# Nanobody designs against a YcfA-like protein

A proline at the very end of the chain marked one edge of this site on the target, a YcfA-like protein. Beside it ran a helix from near the N-terminus, carrying both leucines and basic residues.

Target sequence: MNMLNARHLKTLSLIFSVPTPSALEWRKIEVLFIALGAKVSEGKGSRVRFEINNVVASFHRPHPDKEAKIYQVRDAKTFLETIGVKP

Starting nanobody (VHH): EVQLVESGGGVVQPGGSLRLSCAASGFISDTAIMYWYRQAAGIERELIASIVGNRITDYVKSVKGRFTISRDNSENTMYLQMNSLRAEDTGLYYCAKLDPDLDNDDPNDNNAGDYWGQGTLVTVSS

All structures and outcomes here were predicted by a model, and none was tested in the laboratory. Numbering is sequential along each chain and follows no antibody scheme.

At the start, the binder's CDR1 lay against the target helix, CDR2 covered the target's last three residues, and CDR3 reached the stretch from Asn5 to Leu14. Each design added one binder mutation to the best design so far.

## Design 1: p.Tyr59His

With p.Tyr59His in CDR2, the nanobody ranked far worse than the start. Tyr59 had made no lasting contact with the target, yet the histidine variant could not be placed reliably. The contacts did not explain the loss, though the tyrosine may have supported the binder's own structure.

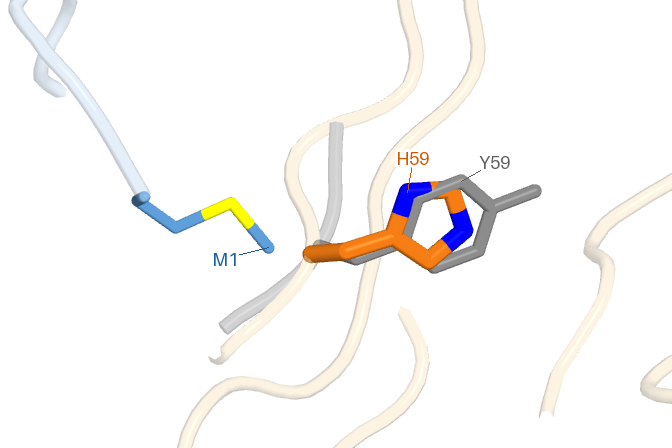
Close-up of p.Tyr59His laid onto the earlier design's pose, with the old side chain in gray, the new one in orange and target Met1 in blue. These views use one predicted model apiece and draw its polar contacts as dashes; the text goes by what most predictions agree on, which may be fewer bonds.

## Design 2: p.Pro107Asp

The CDR3 mutation p.Pro107Asp improved predicted binding and was carried forward. Proline had simply rested against target Arg7, whereas aspartate formed a salt bridge with it, a charge pairing that probably explained the gain. Elsewhere, binder Arg55 added a hydrogen bond to the backbone of target Lys86, and binder Pro100 lost contact with target Ser13.

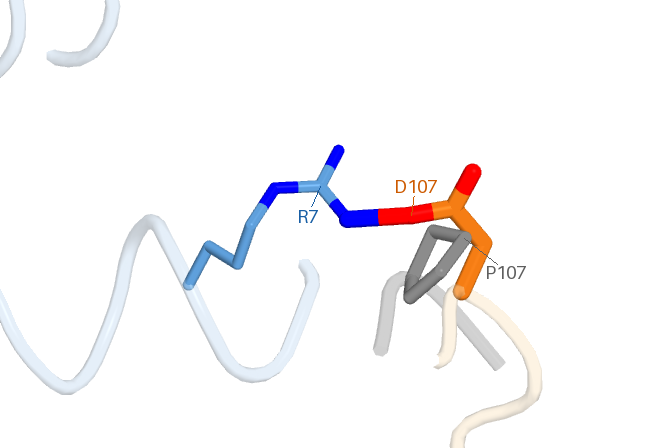
The p.Pro107Asp mutation is shown with target Arg7.

## Design 3: p.Asp107Arg

Reversing the charge at the same position with p.Asp107Arg greatly reduced predicted binding. The salt bridge disappeared, and the new arginine only grazed target Arg7, as would be expected if the two positive groups repelled each other. Despite some new contacts elsewhere, binder Tyr35 and Leu98 also came away from target Leu9 and Ala6, respectively. Asp107 stayed.

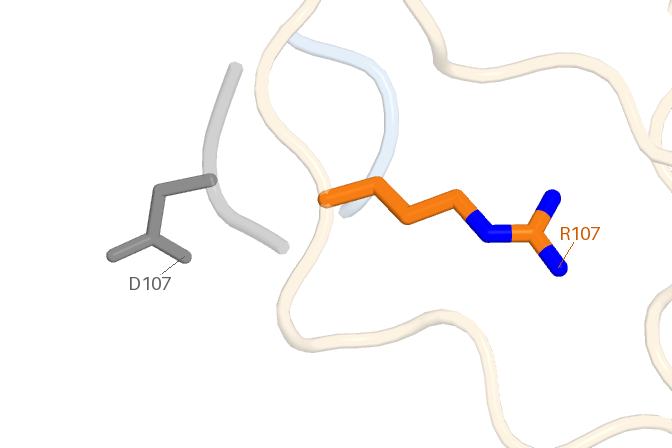
For p.Asp107Arg, the old binder is laid onto the new pose, with no target residue within drawing distance.

## Design 4: p.Val52Ile

In CDR2, p.Val52Ile underperformed the best design so far by a wide margin in silico. Valine had sat against target Leu9 and Pro87, linking the helix to the chain end, but isoleucine gave no dependable model of the complex. An extra carbon on a stiff, beta-branched side chain may have been the wrong shape for this space.

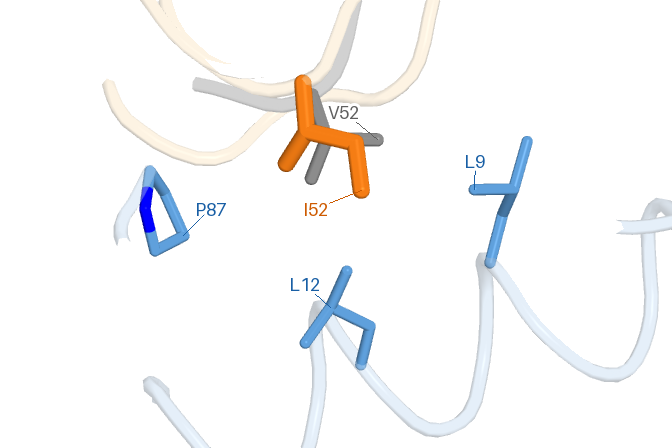
Target Leu9, Leu12 and Pro87 are drawn around p.Val52Ile.

## Design 5: p.Asn104Asp

The design carrying p.Asn104Asp in CDR3 ranked worse, so asparagine was retained. Both side chains only skimmed target Arg7 and Lys10, and the added negative charge formed no salt bridge with either. The contacts left the drop unexplained, but proximity to basic residues was evidently not enough to make an acid useful.

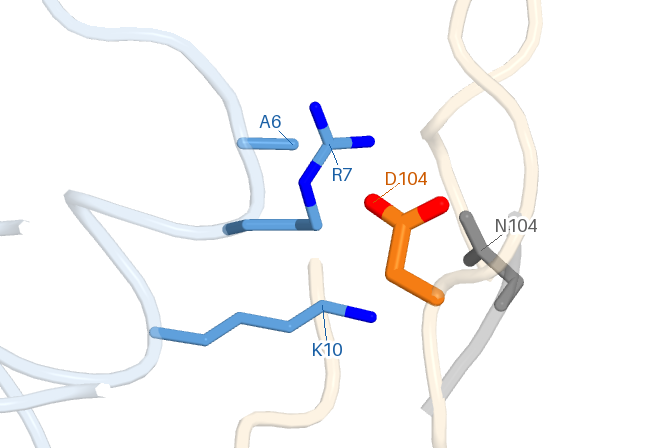
Close-up of p.Asn104Asp with target Ala6, Arg7 and Lys10.

## Design 6: p.Asp58Ser

Predicted binding was essentially unchanged by p.Asp58Ser in CDR2. Aspartate had leaned on target Met3, in the loop before the helix, and the smaller serine hardly reached it. This suggested that neither the charge nor that contact contributed much on balance. The mutation was not kept.

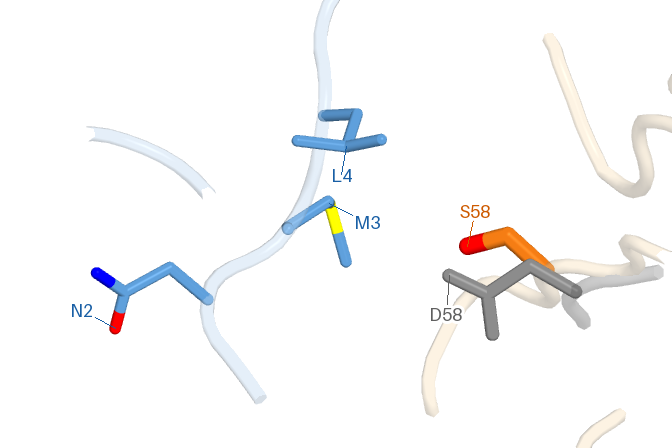
The p.Asp58Ser mutation appears beside target Asn2, Met3 and Leu4.

## Design 7: p.Ile33Met

The CDR1 mutation p.Ile33Met ranked far worse. Isoleucine had nestled among target Leu9, Lys10 and Ser13 in the middle of the helix face, and with methionine the binder's position became uncertain. Both residues are hydrophobic, so the compact, branched shape of isoleucine probably mattered.

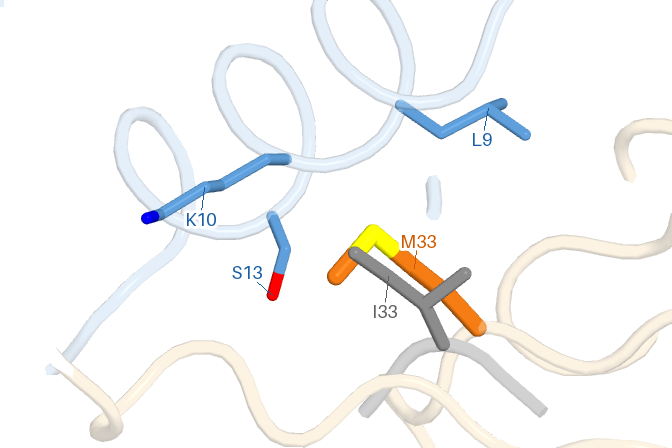
Target Leu9, Lys10 and Ser13 are shown with p.Ile33Met.

## Design 8: p.Gly53His

Introducing p.Gly53His into CDR2 sharply reduced predicted binding. Glycine had only brushed target Pro87, and the histidine variant yielded no trustworthy arrangement of the two proteins. Glycine takes up little room and allows backbone angles that other residues resist, and the loop may have depended on either property.

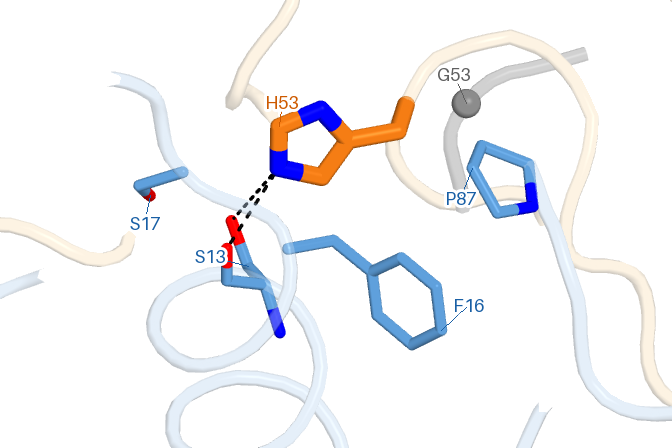
Close-up of p.Gly53His with target Ser13, Phe16, Ser17 and Pro87.

## Design 9: p.Val52Met

Back at CDR2 position 52, p.Val52Met ranked about level with the best design so far. Methionine kept the contact with target Pro87 and exchanged Leu9 for Leu12 and Ser13. Binder Thr31 also reached Pro87, while binder Arg55 lost its contacts with target Lys86.

Since methionine was tolerated and isoleucine was not, shape seemed more important than size here: a flexible, unbranched chain could presumably bend into the available space. Valine remained in place.

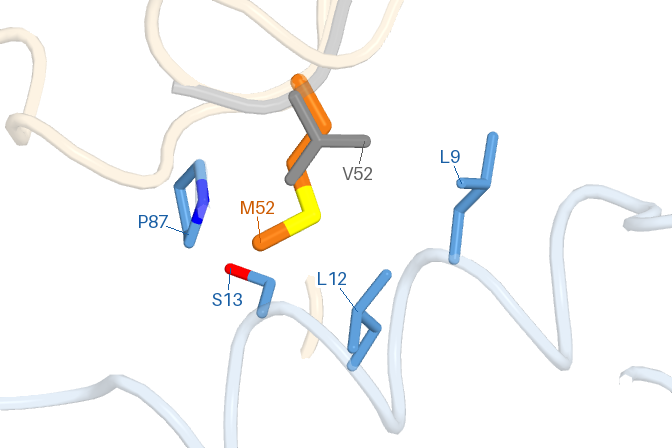
The p.Val52Met mutation is drawn among target Leu9, Leu12, Ser13 and Pro87.

## Design 10: p.Ile33Tyr

With p.Ile33Tyr in CDR1, the design heavily underperformed in silico. The fit of isoleucine against target Leu9, Lys10 and Ser13 gave way to a complex that could not be modelled with confidence. Like methionine, the bulky aromatic ring probably failed to match a surface suited to a short, branched side chain.

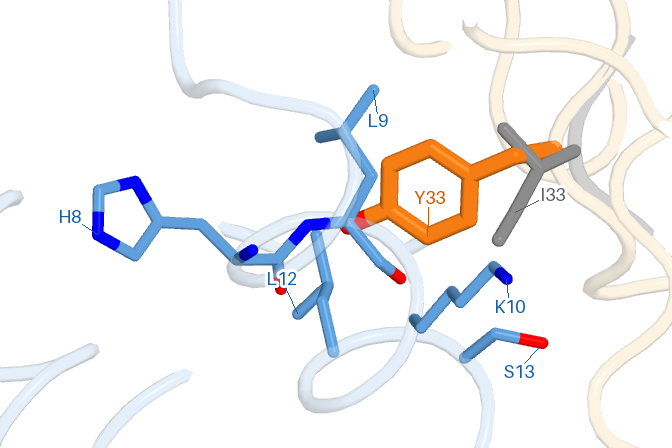
The p.Ile33Tyr variant is laid onto the earlier design's pose, beside target His8, Leu9, Lys10, Leu12 and Ser13.

## Design 11: p.Leu102Asn

In CDR3, p.Leu102Asn ranked better and joined Asp107 in the best design so far. Leucine had hydrogen-bonded to target Lys10 through its backbone, whereas asparagine did so through its side chain. A polar amide plausibly suited the lysine's charged tip better than a hydrocarbon did.

The lysine's other partners also changed: it gained a backbone hydrogen bond from binder Asn104, but lost one from Asp99 and its salt bridge with Asp114. Binder Val52 and Pro100 both settled against target Ser13, so the benefit may have come from the whole rearrangement.

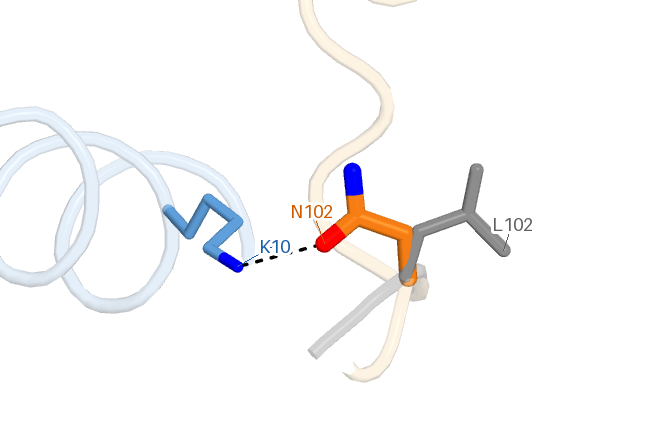
Close-up of p.Leu102Asn with target Lys10.

## Design 12: p.Gly53Asp

Predicted binding was much reduced by p.Gly53Asp in CDR2. Glycine had made glancing contact with target Pro87, and with aspartate no reliable binding position emerged. Aspartate is smaller than histidine and differently charged, so their shared result pointed to the loss of glycine itself as the likely cause.

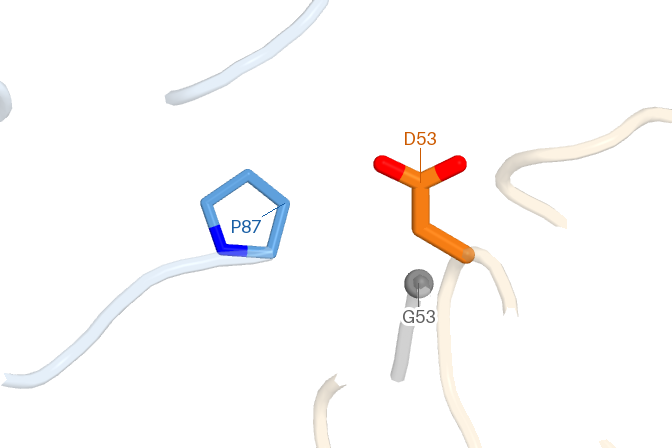
Target Pro87 is shown next to p.Gly53Asp.

## Design 13: p.Thr31Glu

The design with p.Thr31Glu in CDR1 ranked far worse. Glutamate preserved threonine's backbone hydrogen bond to target Ser13 and its contact with Phe16. It also added packing against Ser13, Ser17 and Pro87, plus a hydrogen bond to Ser17.

However, binder Val52 left target Ser13, and binder Arg55 lost both its hydrogen bond to the target Lys86 backbone and its packing against Pro87. The longer, charged side chain may have gained its contacts at the expense of CDR2.

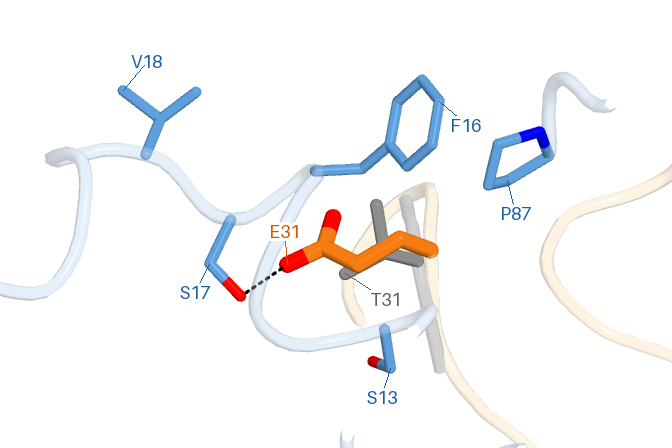
The p.Thr31Glu mutation appears with target Ser13, Phe16, Ser17, Val18 and Pro87.

## Design 14: p.Asp58Gln

The CDR2 mutation p.Asp58Gln outperformed the best design so far in silico and was kept. Aspartate had rested only on target Met3, while glutamine lay against both Met3 and Leu4 and hydrogen-bonded to the Leu4 backbone. Removing the charge with serine had made little difference, so the gain probably came from a longer side chain delivering an amide to the loop's exposed backbone.

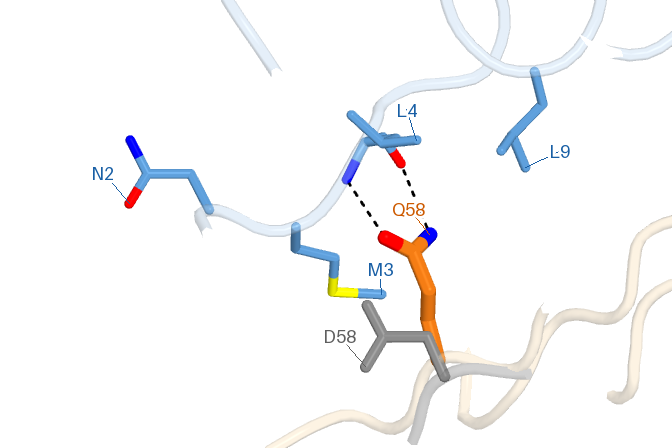
Close-up of p.Asp58Gln with target Asn2, Met3, Leu4 and Leu9.

## Design 15: p.Gly53Trp

With p.Gly53Trp in CDR2, the nanobody ranked far worse. Where glycine had scarcely met target Pro87, tryptophan spread across Leu12, Phe16, Val85, Lys86 and Pro87. Yet binder Thr31, Ile33 and Val52 lost their respective contacts with target Phe16, Lys10 and Ser13. Together with the histidine and aspartate results, this suggested that a side chain here disturbed how the binder sat on the helix.

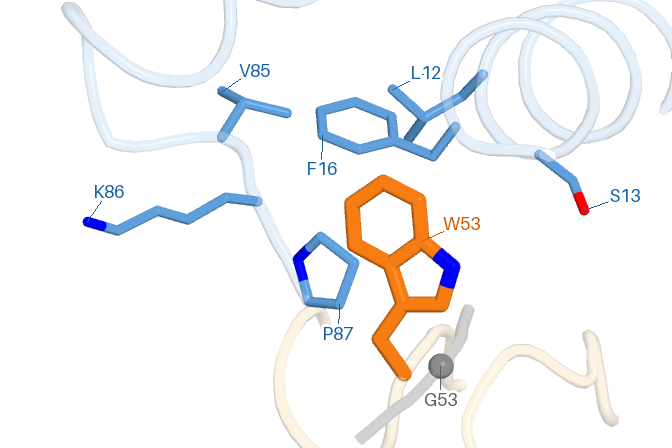
Target Leu12, Ser13, Phe16, Val85, Lys86 and Pro87 are drawn around p.Gly53Trp.

## Design 16: p.Arg55Met

The p.Arg55Met mutation in CDR2 reduced predicted binding and was not adopted. Arginine had sat near the like charge of target Lys86, but had also hydrogen-bonded to the backbones of Lys86 and Pro87. Methionine still touched both residues and added Leu12 and Phe16, yet could not donate those bonds. Binder Val52 and Ile56 also lost contacts with the target's chain end. These losses apparently outweighed any relief from charge repulsion.

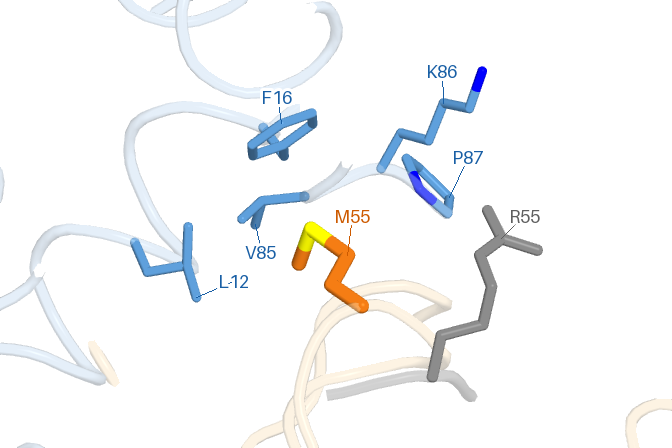
The p.Arg55Met mutation is shown with target Leu12, Phe16, Val85, Lys86 and Pro87.

## The resulting nanobody

Design 14 was the best overall, combining p.Pro107Asp, p.Leu102Asn and p.Asp58Gln. It ranked far better than the start, and its interface was predicted with confidence.

Final sequence: EVQLVESGGGVVQPGGSLRLSCAASGFISDTAIMYWYRQAAGIERELIASIVGNRITQYVKSVKGRFTISRDNSENTMYLQMNSLRAEDTGLYYCAKLDPDNDNDDDNDNNAGDYWGQGTLVTVSS

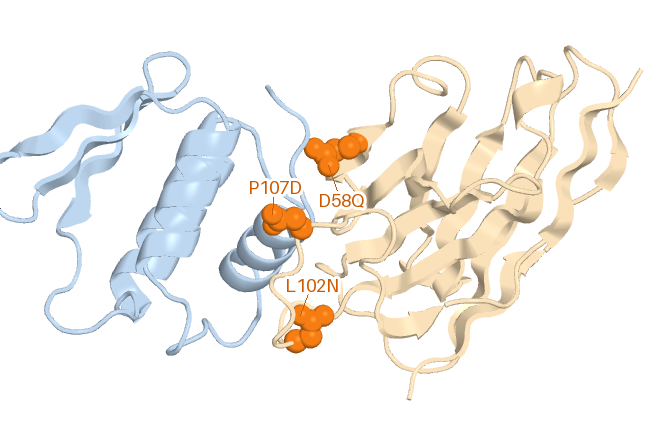
The whole final complex is shown with the target in pale blue, the binder in pale orange and the side chains that differ from the start as orange spheres.

## What this target wants from a binder

The predictions favored a closely fitted hydrophobic center. Binder Ile33, Tyr35 and Val52 gathered around target Leu9, while binder Ile56 covered target Leu12 and the chain end. Among the residues tried, isoleucine was preferred at position 33, valine or methionine at 52, threonine at 31 and glycine at 53.

Around that center, they favored polar side chains that reached a specific target partner: Asp107 for Arg7, Asn102 for Lys10, Gln58 for the Leu4 backbone, and Arg55 for the backbone of Lys86 and Pro87.

Binder changes to avoid, according to the models, included a positive charge at 107, an acid at 31 or 104, isoleucine at 52, methionine at 55, and histidine in place of Tyr59. Larger side chains at 31 and 53 touched more of the target and still ranked far worse, so added contacts appeared to help only when the central fit was preserved.